Antibody Fv variants against a STAS domain-containing protein

The target was a STAS domain-containing protein: MTEIHSHVLDPGRNRNGEDPLVPFLLGARHMPVAISARDVLRLDAHRLQILLVAQRQWQAEELPFTLSDITESFRAGLERLGLPATQFDRENAEPGPASGPENGKEALQ

The starting binder was an antibody Fv: VH: QVQLVQSGAEVKKPGASVKVSCKAFGYTFTNSVIHWVRQAPGQGLEWVGWIFMDFPWIRYAQKFQGRVTMTRDTSISTAYMELSRLRSDDTAVYYCARILPRRFGTLGSWGQGTMVTVSS VL: DIQMTQSPSSVSASVGDRVTIACQASQYIENELNWYQQRPGKAPQLLIYAASTLHSGVPSRFSGSGSGTDFTLTINSLQPEDFATYYCQQGYRGSLTFGGGTKLEIK

Structure prediction before any mutation:
Amino acid sequence: MTEIHSHVLDPGRNRNGEDPLVPFLLGARHMPVAISARDVLRLDAHRLQILLVAQRQWQAEELPFTLSDITESFRAGLERLGLPATQFDRENAEPGPASGPENGKEALQ
Amino acid sequence: QVQLVQSGAEVKKPGASVKVSCKAFGYTFTNSVIHWVRQAPGQGLEWVGWIFMDFPWIRYAQKFQGRVTMTRDTSISTAYMELSRLRSDDTAVYYCARILPRRFGTLGSWGQGTMVTVSS
Amino acid sequence: DIQMTQSPSSVSASVGDRVTIACQASQYIENELNWYQQRPGKAPQLLIYAASTLHSGVPSRFSGSGSGTDFTLTINSLQPEDFATYYCQQGYRGSLTFGGGTKLEIK
């Protein structure tokens, strides 16, 4: 079955240990990643910081970093923590063939 | 033994389009990335772009943005590159190449190349 | 874009010689540097990836070294089949770039 370095965020942070998001991201270096927020109940600052660092790293390497299934609760968490509700939308848009004006290196299929 | 087989040579007039195919053989085509690289006669290698076979993830080199379209048909394990509004400096051999597993930027297998000649 | 500069652009050598080809990146690329061999009329073939790892089936007379911005390919005891053009390529960013190539010719 296909593995595109997919990960589903846990509902909340594990109180007793490391966030499984970290070893996932380390193992997925140099490959596109797809992350789903479908199980997230409330966005916490710790995971947000990990996601922000990853977004910058993947952008610097010019590789897709996709965050999907973003709920209104997740977006409210972004705003509560001082970020735009759309923080992850632009970099998470499905790339595809360009059919309009040039907007940079990324193209939609 | 070649695992990527490309379509045959093409001769085109300026302003036309060309679509080159690249058929992959083997059961590891999923999770695969195909890069397209071209080489003008007597010149070096120039990256054109890449397409991810299992996801609609695509990137084109800035030079080709707006003229190149990459597609795939996973049911026949084939990637395509279409270049439009051809001009004489698009004359080149066009290669498809498959990455090494989990090494996005390393081109482990190459097709035999497709010569595209653009002349009036 | 990350610029890749190869030197020399060509070199003449004899069978049995040692040849060293240099490649320089315009910015830090860790060890994400690949080397390809292209024989006349053929597609390129991967020789070395991750700066120093030989691809499967590549003879041990080929070696690579370097990290960061400065890399080398060394060919020990040249064989007749080694007369070809060699390209370095950065794989650090998804928008790949190649060096200009080094043509290795028989003297």

Heavy- and light-chain residues are prefixed H: and L:, target residues have no prefix, and numbering is sequential along each chain. All structures and binding effects described here were predicted by computation, and none was measured experimentally.

The site combined a hydrophobic patch around Pro32, Ala34, Leu63 and Pro64, covered by heavy-chain aromatic residues, with a polar region including Arg29, His30, Glu61 and Glu62, engaged mainly by the light chain. Each candidate was built from, and compared with, the best design so far, termed the template.

The first candidate changed L:glutamate 30 to glutamine and was expected to reduce affinity. The glutamate had formed a salt bridge with Arg29 while lying near Glu61. The variant could not be placed reliably, but that attraction probably outweighed the nearby repulsion.

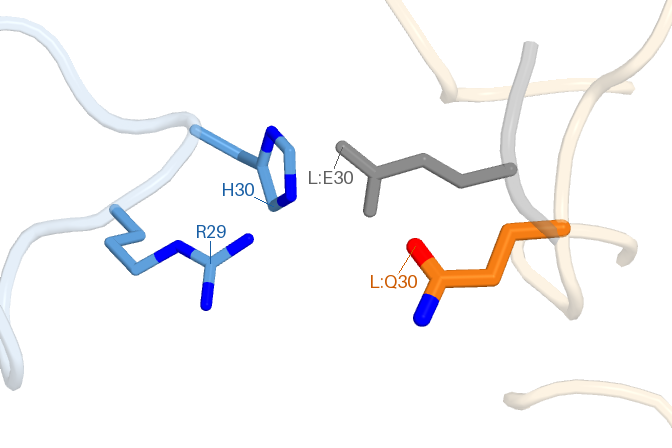
L:glutamate 30 to glutamine beside Arg29 and His30, with the old side chain gray, the new one orange and target residues blue. Only one of the repeated predictions is pictured each time, with dashes for its possible hydrogen bonds; the discussion ignores those that don't recur across predictions.

Combining H:phenylalanine 55 to arginine, L:arginine 93 to tyrosine and L:glycine 94 to histidine was predicted to be strongly deleterious. The original residues had supplied, respectively, packing against Ala34, a salt bridge with Glu62 and a backbone hydrogen bond with Glu61. No dependable complex emerged to show which mattered most.

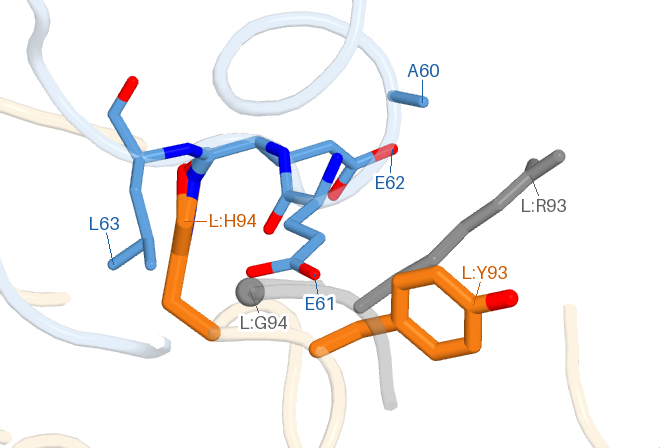
L:glycine 94 to histidine and L:arginine 93 to tyrosine, with Ala60 to Leu63.

The next candidate, H:tryptophan 57 to arginine with L:glycine 94 to arginine, was expected to reduce affinity greatly. The tryptophan had covered Pro32, Val33, Ala34 and Pro64 and hydrogen-bonded to Thr66. A charged side chain plausibly suited this surface poorly, although the new binding mode was uncertain and losing the glycine could also have been responsible.

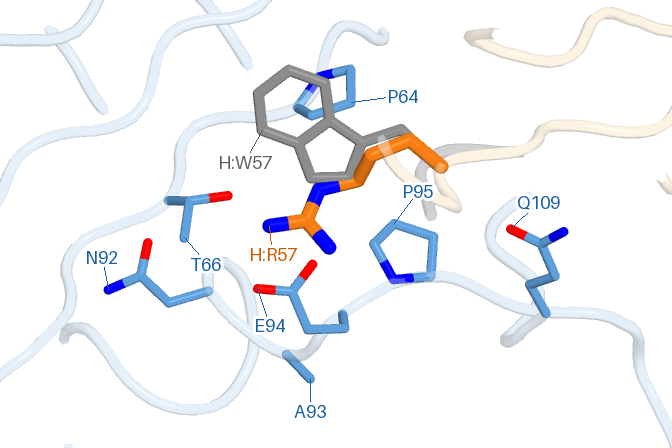
H:tryptophan 57 to arginine, overlaid on the template pose near Pro64, Thr66 and Glu94.

Changing L:tyrosine 92 to leucine was predicted to be beneficial, and this candidate became the template. Whereas tyrosine had only grazed Gln57 and Glu61, leucine rested against Glu61 in a shifted pose. The smaller side chain may have fitted better along the glutamate's aliphatic portion.

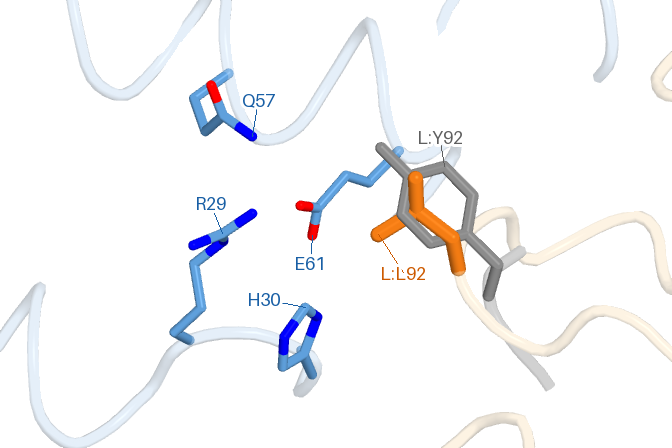
L:tyrosine 92 to leucine, with Arg29, His30, Gln57 and Glu61.

For L:arginine 93 to threonine with L:glycine 94 to arginine, a large reduction in affinity was expected. Both original residues had made hydrogen bonds to the target backbone, at Ala60 and Glu61 respectively. The variant's placement was unresolved, but glycine may have allowed a loop conformation that larger residues disfavor.

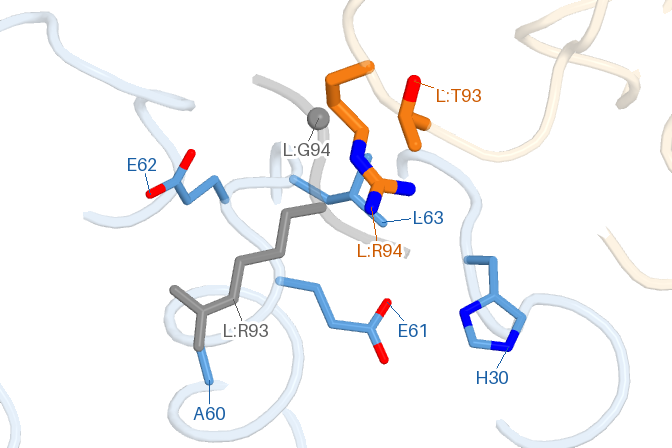
L:arginine 93 to threonine and L:glycine 94 to arginine, near Ala60, Glu61 and Glu62.

The edit of H:isoleucine 58 to threonine was predicted to be deleterious. Marginal contact with Asn103 and Gly104 gave way to equally marginal contact with Ala98. The binder also moved, and L:Glu32 lost a hydrogen bond to His30, suggesting an indirect cost.

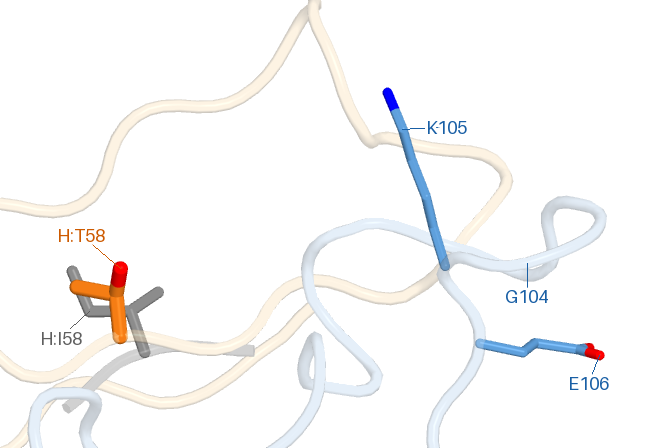
H:isoleucine 58 to threonine, with Gly104, Lys105 and Glu106.

A candidate carrying H:phenylalanine 104 to leucine was expected to reduce affinity sharply. The ring had lain against Pro32 and Leu63, and without it no reliable arrangement was found. Hydrophobicity alone was apparently insufficient here.

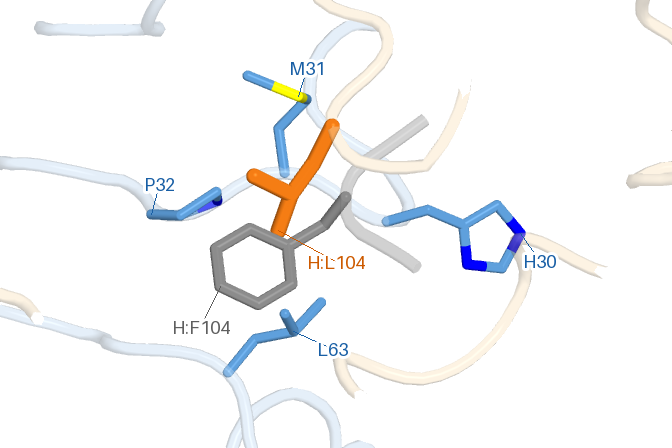
H:phenylalanine 104 to leucine, with Met31, Pro32 and Leu63.

Together, H:tryptophan 50 to phenylalanine, H:proline 56 to tyrosine and L:glycine 94 to asparagine were predicted to be highly deleterious. The proline had no persistent contact, whereas the tryptophan had covered Pro64 and the glycine had bonded to Glu61. Disturbing either interaction could explain the result, but the new geometry was undetermined.

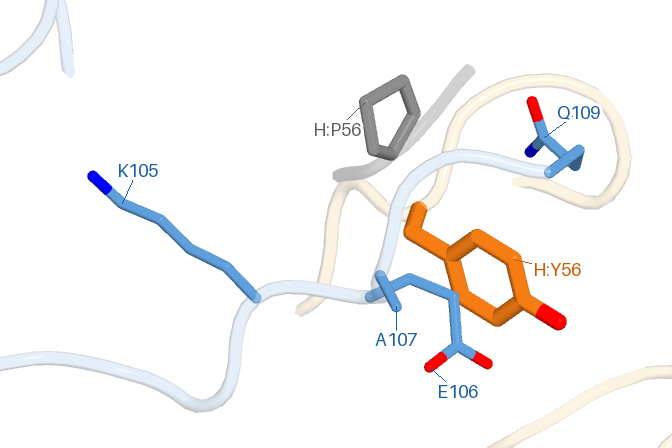
H:proline 56 to tyrosine, overlaid on the template pose near Lys105, Glu106 and Ala107.

Converting H:arginine 59 to tyrosine was expected to reduce affinity substantially. The arginine had touched Ser99 in the template and bonded to the Glu62 backbone in the starting design. The variant yielded no trustworthy structure, and these contacts did not explain so large an effect.

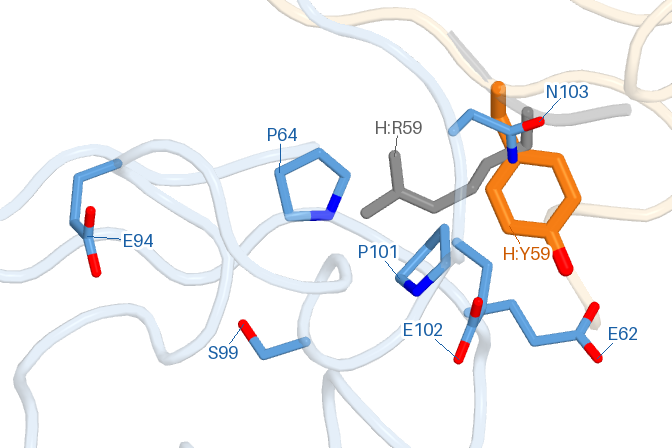
H:arginine 59 to tyrosine, with Glu62, Pro64, Glu94 and Ser99.

Another candidate joined H:isoleucine 51 to tyrosine, H:tryptophan 57 to methionine and L:leucine 92 to asparagine, and was predicted to be deleterious. Methionine retained only Pro64 from the tryptophan's broad footprint, asparagine scarcely reached His30 and Glu61, and H:Tyr51, like its predecessor, made no lasting contact. The altered pose gained contacts with Thr66, Arg90 and Glu3, which apparently did not offset this thinner packing and further losses at Met31, Gly27 and His30.

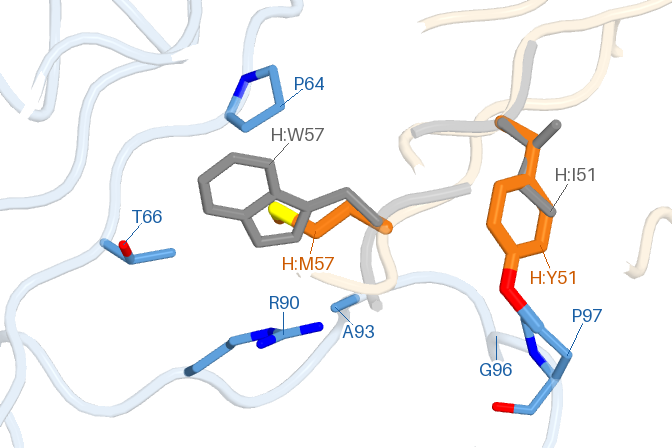
H:tryptophan 57 to methionine and H:isoleucine 51 to tyrosine near Pro64, Thr66 and Arg90, with the old binder overlaid on the new pose.

Pairing H:asparagine 31 to tyrosine with H:phenylalanine 104 to valine was expected to reduce affinity. The asparagine had contacted Thr2, and the phenylalanine Pro32 and Leu63. Loss of the ring was a likely cause, although the edits were not separated and the new contacts remained uncertain.

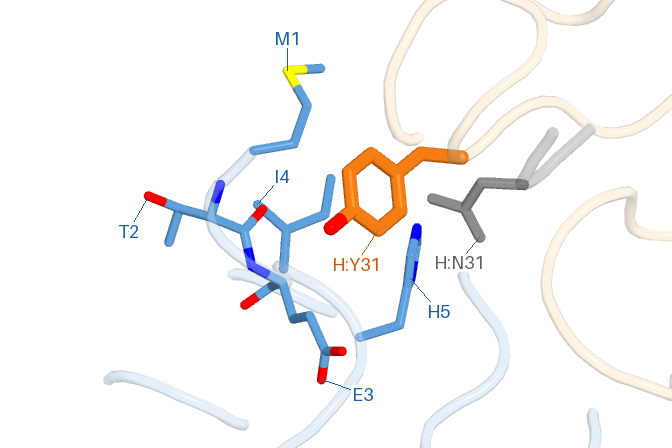
H:asparagine 31 to tyrosine, with Met1 to His5.

The combination of H:phenylalanine 52 to isoleucine and H:arginine 102 to glycine was expected to enhance affinity, and both edits entered the template. Isoleucine kept the Pro32 contact and added Ile4, while glycine gave up a hydrogen bond to the Gly27 backbone and merely brushed Met31. As the binder repositioned, Glu3 gained a hydrogen bond from the H:Val33 backbone and packing from H:Ile99. Reduced bulk may have let the target's N-terminal segment approach.

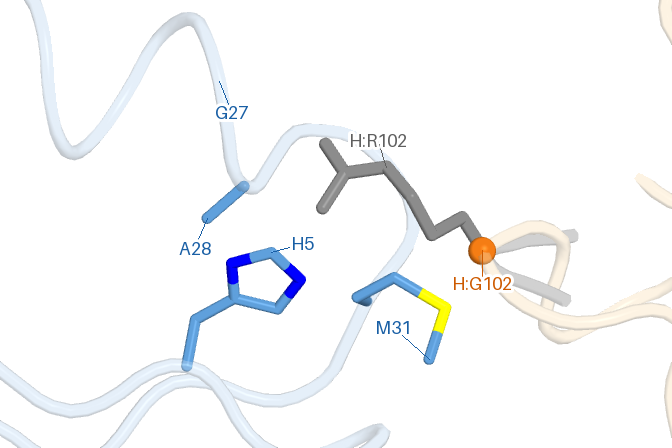
H:arginine 102 to glycine, with His5, Gly27, Ala28 and Met31.

A candidate with H:proline 101 to serine, L:glutamate 32 to leucine and L:arginine 93 to lysine was predicted to be strongly beneficial and became the template. Serine hydrogen-bonded to Glu3, which proline had hardly reached, while leucine preserved packing with His30, and lysine with Glu61 and Glu62. In the adjusted pose, the H:Gly102 backbone also bonded to Glu3, and L:Glu30 to His30. H:Val33 exchanged its Glu3 bond for packing, and H:Ile99 left Met31. Better hydrogen bonding around Glu3 offered a plausible explanation, though no edit was isolated.

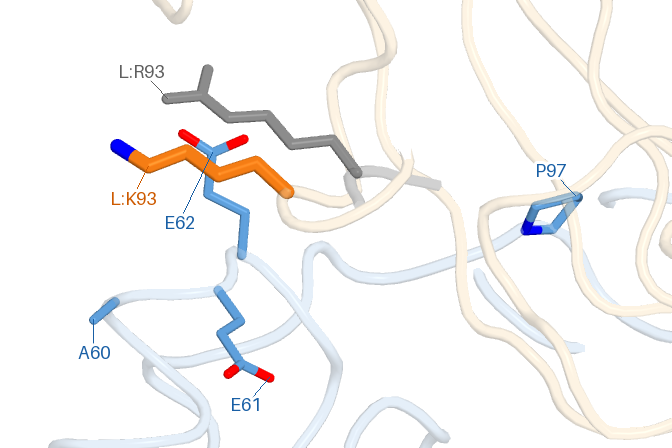
L:arginine 93 to lysine, with Ala60, Glu61, Glu62 and Pro97.

With H:glycine 102 to lysine, L:leucine 92 to valine and L:lysine 93 to arginine, expected affinity fell steeply. The template residues had provided a backbone bond to Glu3 and packing against Glu61 and Glu62, and the variant could not be positioned with confidence. Since earlier templates had accommodated L:Arg93, the other edits seemed likelier causes.

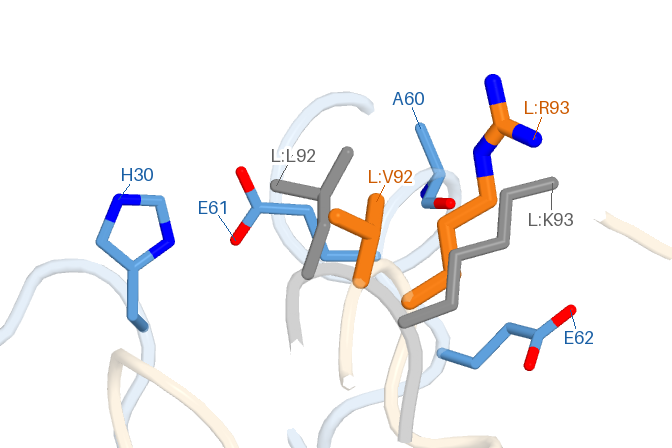
L:lysine 93 to arginine and L:leucine 92 to valine, overlaid on the template pose near Glu61 and Glu62.

Applied to this newer template, H:phenylalanine 104 to leucine was predicted to be severely deleterious. Leucine still contacted Pro32 and Leu63 and also reached Met31, so the contact partners alone did not explain the loss. The broad, flat ring probably complemented this surface more closely.

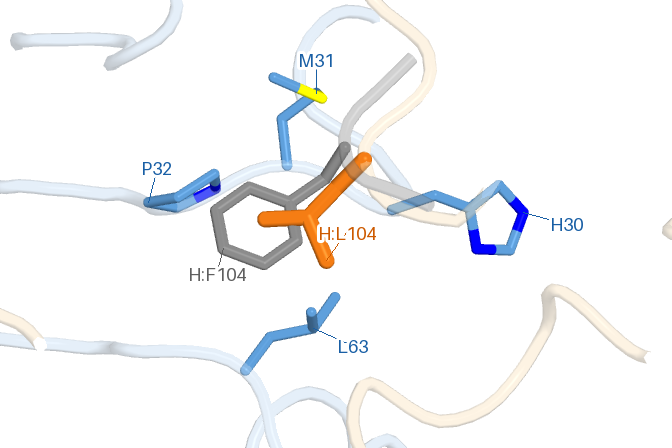
H:phenylalanine 104 to leucine, with His30, Met31, Pro32 and Leu63.

Changing H:proline 56 to serine and H:isoleucine 58 to serine was predicted to be neutral, and the template was retained. Isoleucine had leaned on Gly96 and Pro97, which proline only skimmed, and both serines made faint contact with the target's C-terminal region. The pose changed and H:Trp57 lost contact with Ile4 and Pro32, leaving the absence of a penalty unexplained.

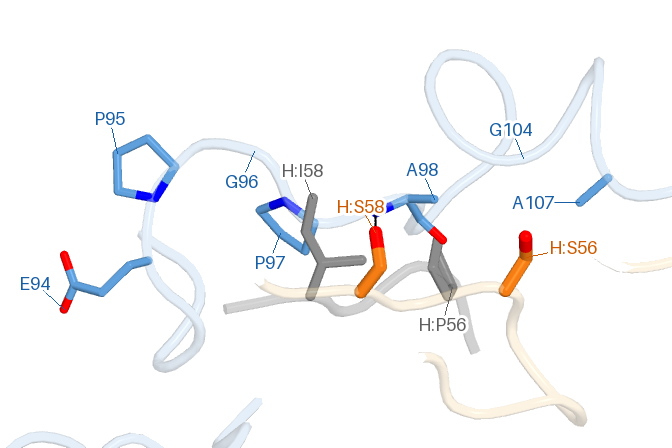
H:proline 56 to serine and H:isoleucine 58 to serine, near Gly96, Pro97 and Ala98.

The best design, expected to have far higher affinity than the start, carried H:Ile52, H:Ser101, H:Gly102, L:Leu32, L:Leu92 and L:Lys93 in a confidently modelled interface: VH: QVQLVQSGAEVKKPGASVKVSCKAFGYTFTNSVIHWVRQAPGQGLEWVGWIIMDFPWIRYAQKFQGRVTMTRDTSISTAYMELSRLRSDDTAVYYCARILSGRFGTLGSWGQGTMVTVSS VL: DIQMTQSPSSVSASVGDRVTIACQASQYIENLLNWYQQRPGKAPQLLIYAASTLHSGVPSRFSGSGSGTDFTLTINSLQPEDFATYYCQQGLKGSLTFGGGTKLEIK

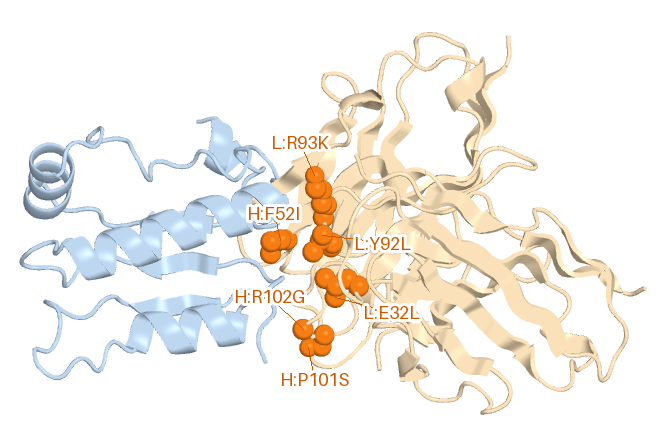
The final complex, with the target pale blue, the binder pale orange and side chains differing from the start as orange spheres.

Overall, the predictions favored aromatic cover of the hydrophobic patch, most clearly H:Phe104 on Pro32 and Leu63, with less direct support for H:Trp50 and H:Trp57 around Pro64. Near the target's N-terminus, they favored designs with aliphatic H:Ile52 against Ile4 and small hydrogen-bonding residues, H:Ser101 and H:Gly102, beside Glu3. In the polar region, they preferred acidic L:Glu30 opposite Arg29 and L:Leu92 against Glu61, accompanied by L:Leu32 on His30 and a long basic residue such as L:Lys93 by Glu61 and Glu62. They argued against replacing H:Phe104 with an aliphatic residue, neutralizing L:Glu30, or introducing H:Tyr59 or H:Thr58. They also supported keeping L:Gly94, since every candidate lacking it was predicted to be strongly deleterious, although each carried other edits.